# Design review: a minibinder against MjaVIP

The target was MjaVIP (mjaVIRP), a putative type II restriction enzyme from Methanocaldococcus jannaschii.

Target sequence: MLHFGGFIMEINHISKILEKEREEYIRNKVEEYLKQGFSKDDAVNKANQSWRTYIGHRIQDVIYNLLKKFLKDSGLKVTTDKALNNRNLPEELDKVKRLIAINYGEYLFLPDADVIVYKVENNDIKIIAIISVKNSFRERRFETTYWKLKLKESPVTSHIKVFLATPDKDNEISYKCPNGKPKKMRIILEYELDGIYFLKEDFEETEKAKHFGKIVEDIIEISKKL

Starting binder, 83 residues: SDLEKRAEMLIEFAEYLIRLAEELLEYGRPKFAIEWLKMAVRFLQLALELARKNNLDELAERIEKLIERAKELIERAEKIKES

Predicted structure:
């Protein structure tokens, strides 16, 4: 059996190399924003926001493609919230969209799920899991837990697993407080979510907090029970 | 076989990374392209190990050619980075 531990080490390595490229990216963006007339402080803030958006999308793309390739032979399909927001959806994806939508009276909203895993059996679609991909937790850090709570409110969505995948490169949820306790954000995320999957080695493993290399195995097991 | 399927999955992922790296080179991002290509080479080396352990000679030869292609792209990207 192929072990996924090597993939996690390679993903962490690439994240660190992309951090080394960050300086040049930020410098060039600051220069660009200064030419547009922004103050130095505003230019730096905008450049950092630009980098975070850029690197976040790259990590999400890698995770999507890993899951798509490694889940394929188990009969599991993978899509994204961006694909579900397209105007001309194939029938299959339109059904996926309807199955995860949250009802707010006369309006339907999609959870902010980056990656959605589902299966098709006997012409039925079953949503297995959604995975939120977070590079850092500076903004909207409990958004994923909100969507888990909303999905739990309905019997048609309460089975859907909600996972968080993160490199946690600023150690915001992987490291403990100085007194040895887990950080409050870690405690809440681990309690509310079905799993946290780290794209690095340096964290305390628990029943719900695992290396990302375990996510494929876990999803396959869940799908067998549905 | 299961091992052949796993080698094929590693090859497919490496080929994806190579295509991503080629797009990054067109965007003028050779440093990022080099890192994706290095990752592709590592996945191909894992697939090659699986192929050799199981005497899959045709698959091993295919993987070796992909490794050489990825290494050529790294060299091209290094030249773009230096210019």
């Amino acid at each position: 059996m192929l072990h996924f531990g090597g993939f996690i080490m390679e993903i962490n390595h690439i994240s660190k190399i992309l951090e080394k490229e960050r300086e040049e990216y930020i410098r060039n963006k600051v220069e660009e924003y200064l030419k547009q007339g922004f103050s130095k402080d505003d230019a730096v803030n905008k450049a950092n926001q630009s980098w975070r958006t850029y690197i976040g999308h790259r990590i999400q793309d890698v995770i999507y493609n890993l899951l798509k390739k490694f889940l394929k032979d188990s009969g599991l399909k993978v899509t994204t919230d961006k694909a579900l927001n397209n105007r001309n959806l194939p029938e299959e994806l339109d059904k996926v969209k309807r199955l995860i939508a949250i009802n707010y009276g006369e309006y339907l909203f999609l959870p902010d799920a980056d990656v959605i895993v589902y299966k098709v059996e006997n012409n039925d679609i079953k949503i297995i899991a959604i995975i939120s991909v977070k590079n850092s937790f500076r903004e909207r850090r409990f958004e994923t837990t909100y969507w888990k709570l909303k999905l739990k409110e309905s019997p048609v969505t309460s089975h859907i697993k909600v996972f968080l995948a993160t490199p946690d490169k600023d150690n915001e949820i992987s490291y403990k407080c100085p007194n040895g306790k887990p950080k409050k954000m870690r405690i809440i995320l681990e309690y509310e979510l079905d799993g946290i999957y780290f794209l690095k080695e340096d964290f305390e493993e628990t029943e719900k907090a695992k290396h990302f290399g375990k996510i494929v195995e876990d999803i396959i097991e869940i799908s067998k029970k549905l | 076989s299961d091992l052949e399927k796993r080698a094929e999955m590693l090859i497919e992922f490496a080929e994806y990374l190579i295509r991503l790296a080629e797009e990054l080179l067109e965007y003028g991002r050779p440093k990022f392209a080099i890192e994706w290509l290095k990752m592709a080479v590592r996945f191909l080396q894992l697939a090659l190990e699986l192929a050799r352990k199981n005497n899959l000679d045709e698959l091993a030869e295919r993987i070796e050619k992909l490794i050489e292609r990825a290494k050529e792209l790294i060299e091209r990207a290094e030249k773009i980075k230096e210019s």

The site was mostly helical, with nonpolar target residues such as Phe7, Ile14, Ile17 and Phe70 lying among charged ones such as Glu10, Lys20, Glu24, Lys69 and Asp73. All structures and outcomes here were predicted, and none was tested experimentally. The starting binder could not be placed reliably on the target.

## The helices and their connecting loop

Step 1 put M9I/Y27E on the binder, and predicted affinity increased greatly over the start. Binder Ile9, in helix 1, rested against target Phe70, while binder Glu27 made no lasting contact. Neither mutation was isolated, and together they became the running best.

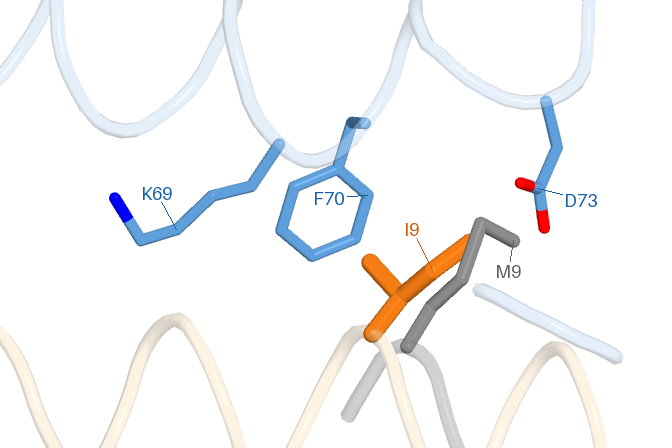
M9I near target Lys69, Phe70 and Asp73, with the old side chain gray, the new one orange and target residues blue. In every panel, a dashed line is a polar contact in that particular model; the description keeps to bonds found in a majority of the models.

Step 2 assessed I9L/F43I, which was predicted to bind less strongly than the running best. Binder Leu9 still touched target Phe70. In helix 2, Ile43 retained target Phe7 and Glu10 but no longer reached Ile11, so the smaller side chain may have filled that surface less well. The pair was dropped.

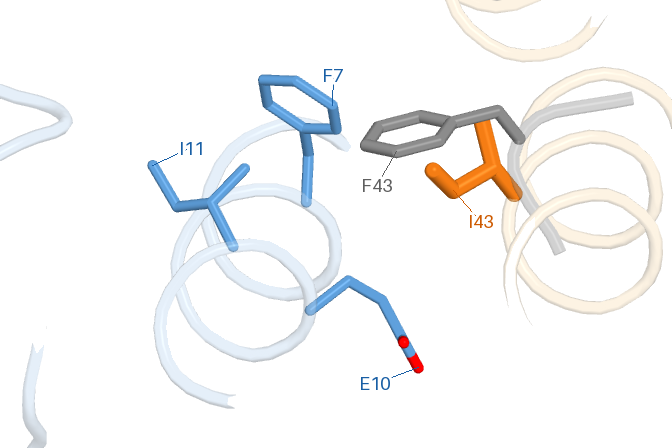
F43I beside target Phe7, Glu10 and Ile11.

Per the model, L24W/R29W in step 3 probably impaired recognition severely. Binder Leu24 had grazed target Tyr54 and Arg58, and the binder's loop residue Arg29 had lain against target Tyr25. With both replaced, no reliable placement remained, perhaps because the tryptophans were too bulky. Neither was kept.

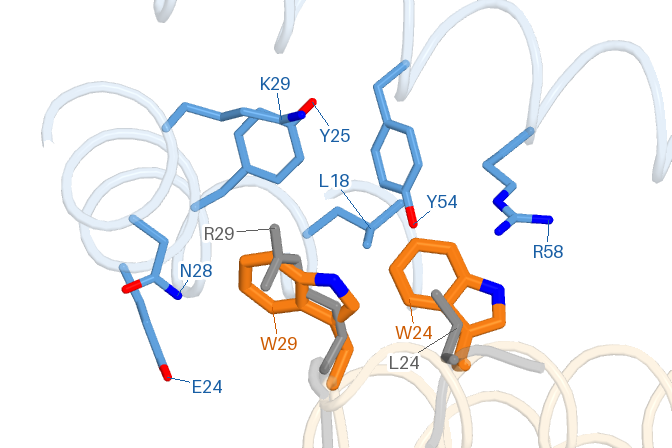
L24W/R29W with target residues including Tyr25, Tyr54 and Arg58.

## The surfaces around target Phe70 and Ile17

In step 4, I9M/L10F was predicted to help binding. Binder Met9 reached target Asp73 as well as Phe70, and binder Phe10 added target Phe7 to its position's Phe70 contact. This broader packing may have outweighed binder Phe13 losing target Lys69. Both mutations were carried forward.

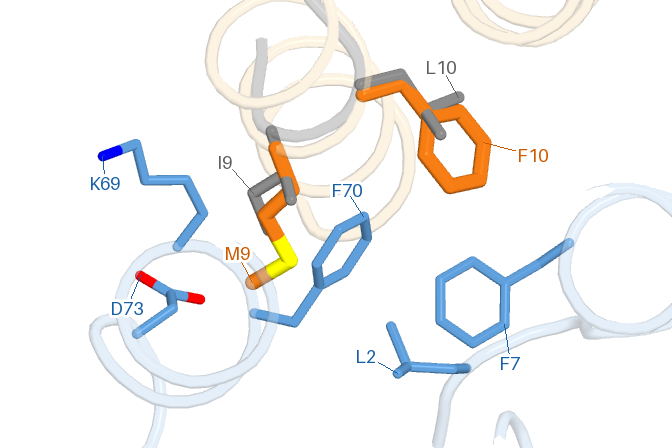
I9M/L10F with target residues including Phe7, Phe70 and Asp73.

Step 5 introduced M9K/F10L/M39L/L46M, and computed affinity rose slightly. Binder Lys9 added a salt bridge to target Asp73, while Leu10 gave up target Phe7. In helix 2, Leu39 kept target Ile17 and exchanged Ile14 for Glu10, and the longer Met46 extended beyond target Gly6 to Phe7 and Glu10. All four entered the running best, their separate effects unknown.

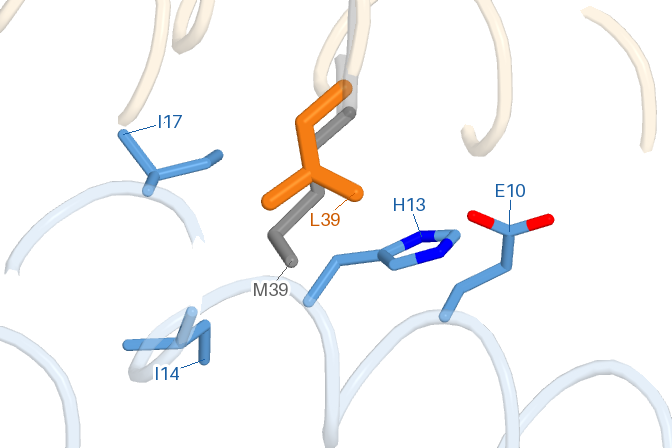
M39L among target Glu10, His13, Ile14 and Ile17.

The E35V/L39D variant of step 6 was modelled as binding far less strongly than the running best. Binder Glu35 had formed a salt bridge with target Lys20, and both replaced residues had touched target Ile17. The variant had no dependable pose and was discarded. Losing the bridge and bringing a carboxylate toward target Glu10 were both plausible causes.

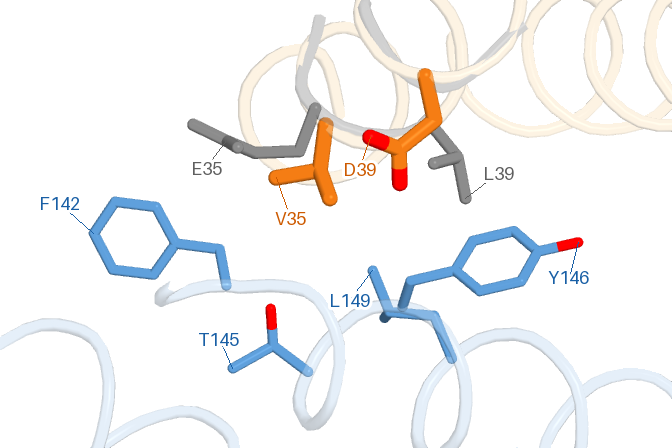
E35V/L39D, with the old binder laid onto the new pose, near target Phe142, Thr145, Tyr146 and Leu149.

According to the model, K9Q/F43W in step 7 probably impaired recognition. Binder Gln9 replaced the salt bridge with hydrogen bonds to target Asp73 and the Phe70 backbone. Binder Trp43 kept the old contacts and reached target Leu66 and Phe70, but binder Phe13 lost target Lys69 and Phe70. The larger ring may have disturbed neighboring packing, and the pair was set aside.

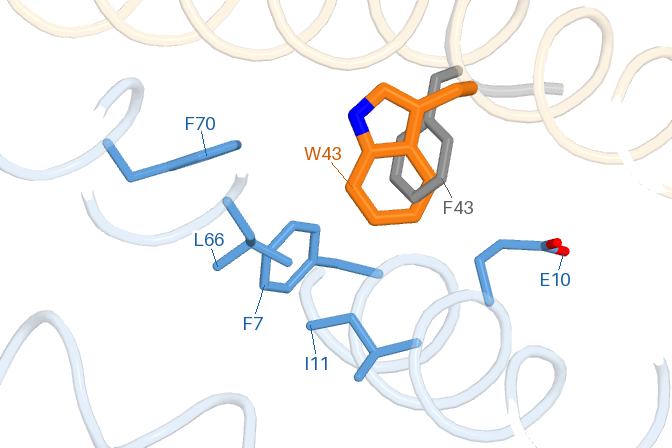
F43W among target Phe7, Glu10, Ile11, Leu66 and Phe70.

For this binder, E12Q/L39S in step 8 was expected to hinder binding. The neutral Gln12 stayed against target Lys69 but lost the salt bridge to Lys72. Binder Ser39 hydrogen-bonded to target Glu10 but no longer covered Ile17. Either loss could have mattered, and neither mutation was retained.

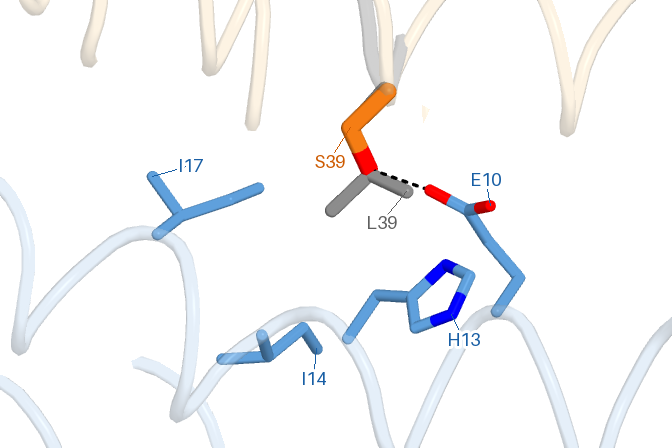
L39S among target Glu10, His13, Ile14 and Ile17.

## The charged edges at target Asp73 and Glu24

Step 9 placed K9Q/K31Y on the binder, and predicted affinity increased slightly. Binder Gln9 again hydrogen-bonded to target Asp73 and the Phe70 backbone, while Tyr31 gave up the salt bridge to target Glu24 and found no stable partner. This became the running best, which suggested that F43W had been the liability in step 7.

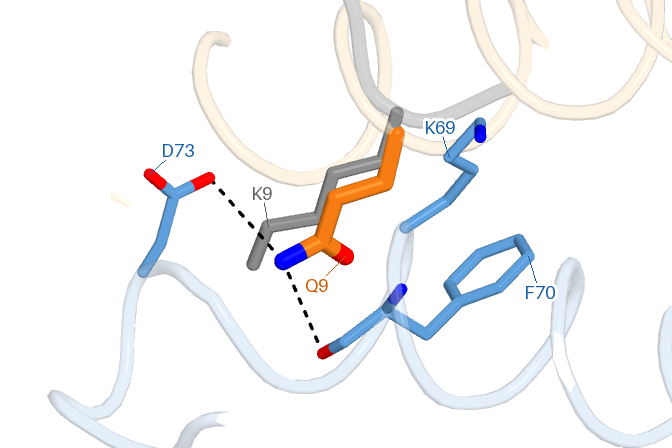
K9Q beside target Lys69, Phe70 and Asp73.

Step 10 assessed Y31K/E35L, and the variant was predicted to bind less strongly. Binder Leu35 touched target His13, Ile14 and Ile17 but could not pair with Lys20. The pose shifted, and binder Lys31 lay close to that same target lysine. Added nonpolar contact apparently did not offset the poorer charge pairing, and the variant was dropped.

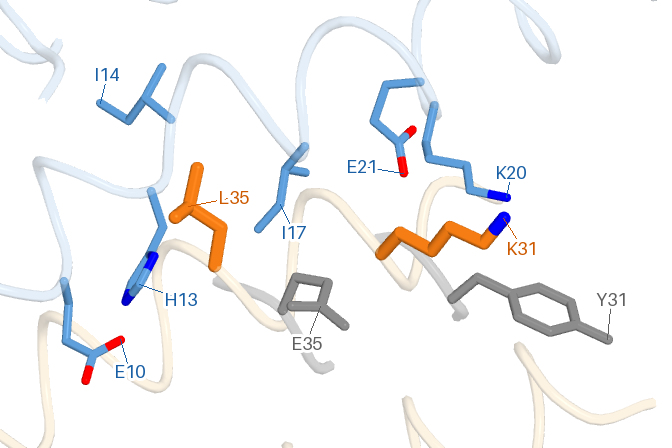
Y31K/E35L with target residues including His13, Ile14, Ile17 and Lys20.

Per the model, K5Y/Y31K in step 11 probably left recognition intact. Binder Tyr5 leaned on target Asp73 as lysine had, and binder Lys31 regained its salt bridge to target Glu24. These changes brought no clear net benefit, so the running best stood.

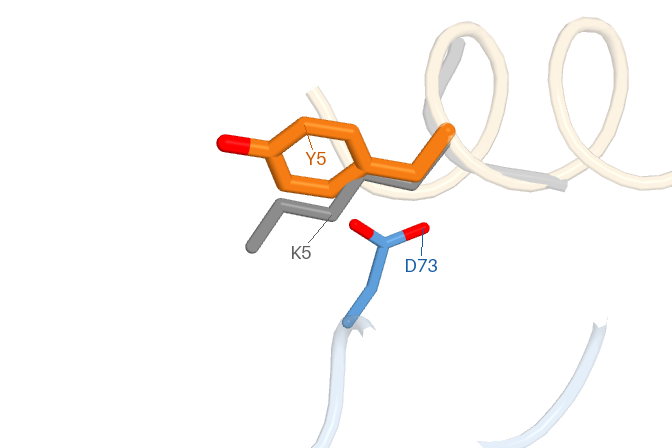
K5Y beside target Asp73.

In step 12, E27L/Y31K was computed to be roughly binding-neutral. Binder position 27 held no consistent contact as either glutamate or leucine, and Lys31 only brushed target Glu24. Both positions seemed peripheral, and the pair was not adopted.

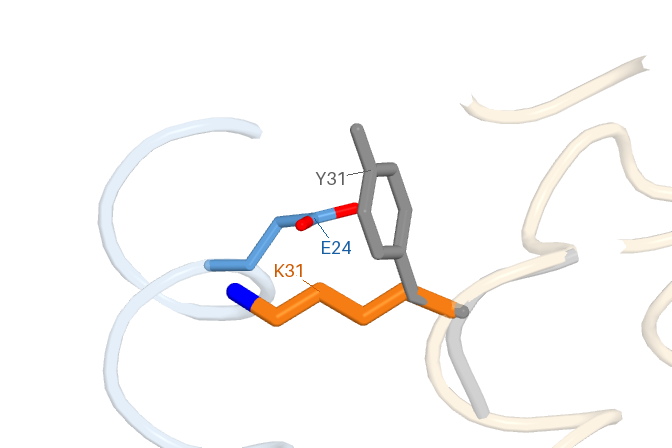
Y31K beside target Glu24.

## The helix 2 face and the polar side of helix 1

Step 13 introduced F32Y/L39K, and modelled affinity fell sharply. Binder Phe32 had lain across target Lys20, Glu21 and Glu24, and Leu39 against target Glu10 and Ile17. The variant could not be placed with confidence and was rejected. Burying a charge beside target Ile17 may have been costly, although L39K was not tested alone.

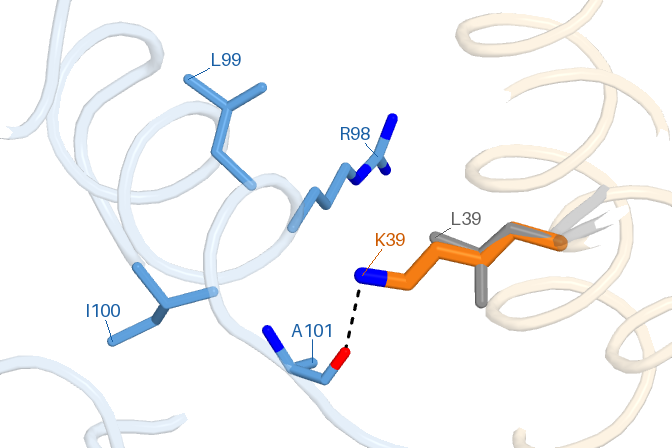
L39K, with the old binder laid onto the new pose, near target Arg98, Leu99, Ile100 and Ala101.

The K5R/Y31K variant of step 14 was predicted to bind slightly more strongly than the running best. Binder Arg5 kept the contact with target Asp73, Lys31 skimmed target Glu24, and binder Met46 regained target Glu10. Similar contacts had appeared in steps 11 and 12, so they did not explain the gain. Both mutations were carried forward.

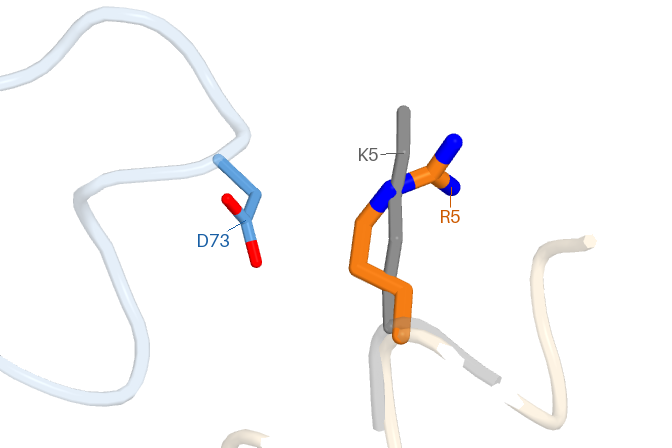
K5R beside target Asp73.

The model indicated that K31E/F32Y in step 15 probably left recognition unchanged. Binder Tyr32 preserved the ring's packing and added a hydrogen bond to target Glu24, while binder Glu31 brought a like charge near that residue. The effects may have cancelled, and the running best stood. Tolerance of Tyr32 here pointed to L39K as the likelier problem in step 13.

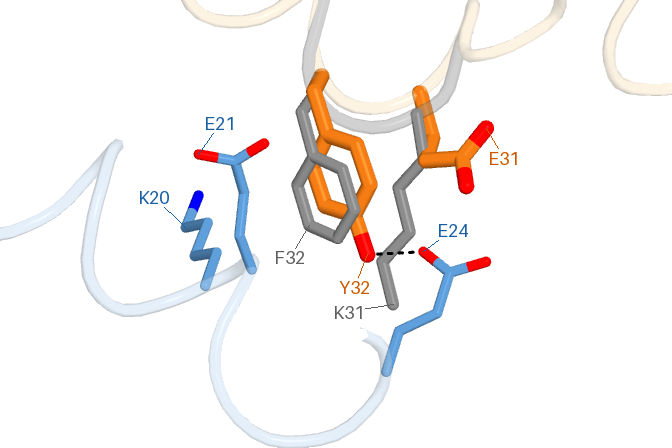
K31E/F32Y beside target Lys20, Glu21 and Glu24.

For this binder, R5K/F43Y in step 16 was predicted to hinder binding greatly. Binder Lys5 still touched target Asp73. Binder Tyr43 hydrogen-bonded to the target backbone at Phe7 and Ile11, but Gln9 lost its bond to the target Phe70 backbone and Phe32 lost target Lys20. Accommodating the hydroxyl may have strained the wider interface. The pair was dropped.

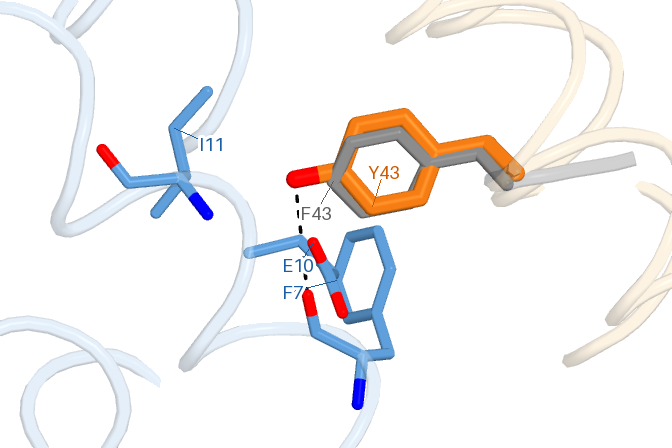
F43Y beside target Phe7, Glu10 and Ile11.

Step 17 put R5K/E12D on the binder, and predicted affinity increased slightly. Binder Lys5 remained on target Asp73, and the shorter Asp12 kept both the packing against target Lys69 and the salt bridge to Lys72, leaving the gain unexplained by contacts. The pair was kept, and the tolerance of R5K implicated F43Y in step 16.

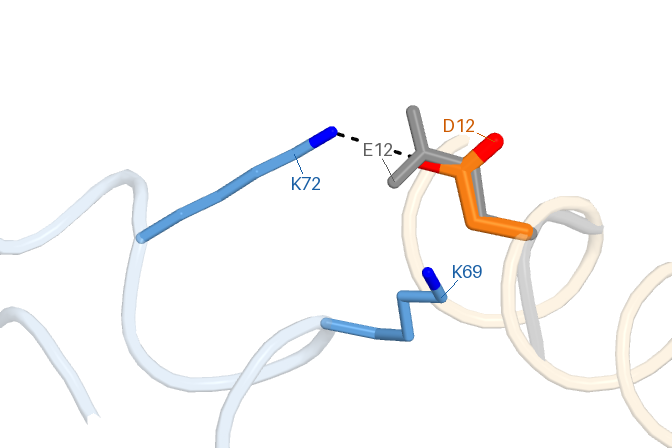
E12D beside target Lys69 and Lys72.

## The whole interface

The overall best design came from step 17 and differed from the start by M9Q/E12D/Y27E/M39L/L46M. It had a confidently modelled interface and was predicted to bind far better than the starting binder.

Final binder sequence: SDLEKRAEQLIDFAEYLIRLAEELLEEGRPKFAIEWLKLAVRFLQMALELARKNNLDELAERIEKLIERAKELIERAEKIKES

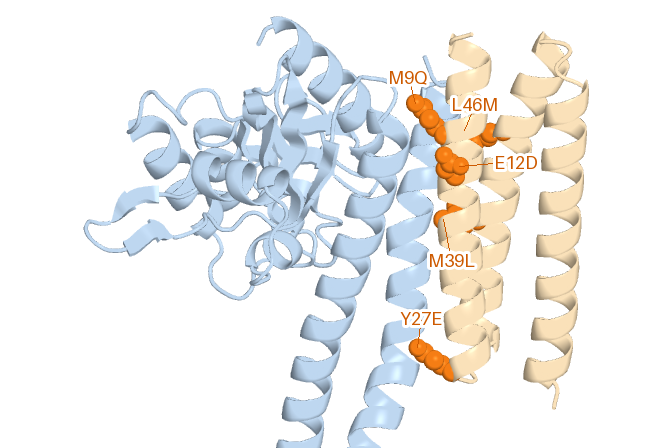
The final complex, with the target pale blue, the binder pale orange and side chains that differ from the start as orange spheres.

On binder helix 2, the predictions favored phenylalanine at position 43, against target Phe7 and Glu10, and a nonpolar residue such as leucine at 39, against target Ile17. They also favored glutamate at 35, paired with target Lys20, and accepted phenylalanine or tyrosine at 32.

On helix 1, they favored a position 9 side chain that covered target Phe70 and reached Asp73, as glutamine did, a nonpolar residue at 10, and an acidic residue at 12 for target Lys72. Binder Phe13, Tyr16 and Trp36 supplied further aromatic packing and Arg42 paired with target Glu10, but these were never varied. Binder Arg29 paired with target Glu21, while binder positions 5, 27 and 31 tolerated several chemistries.

The predictions disfavored binders carrying isoleucine, tryptophan or tyrosine at 43, serine or a charged residue at 39, nonpolar replacements at 35, or tryptophans at both 24 and 29. Because every step combined mutations, these preferences remained inferences about the individual positions.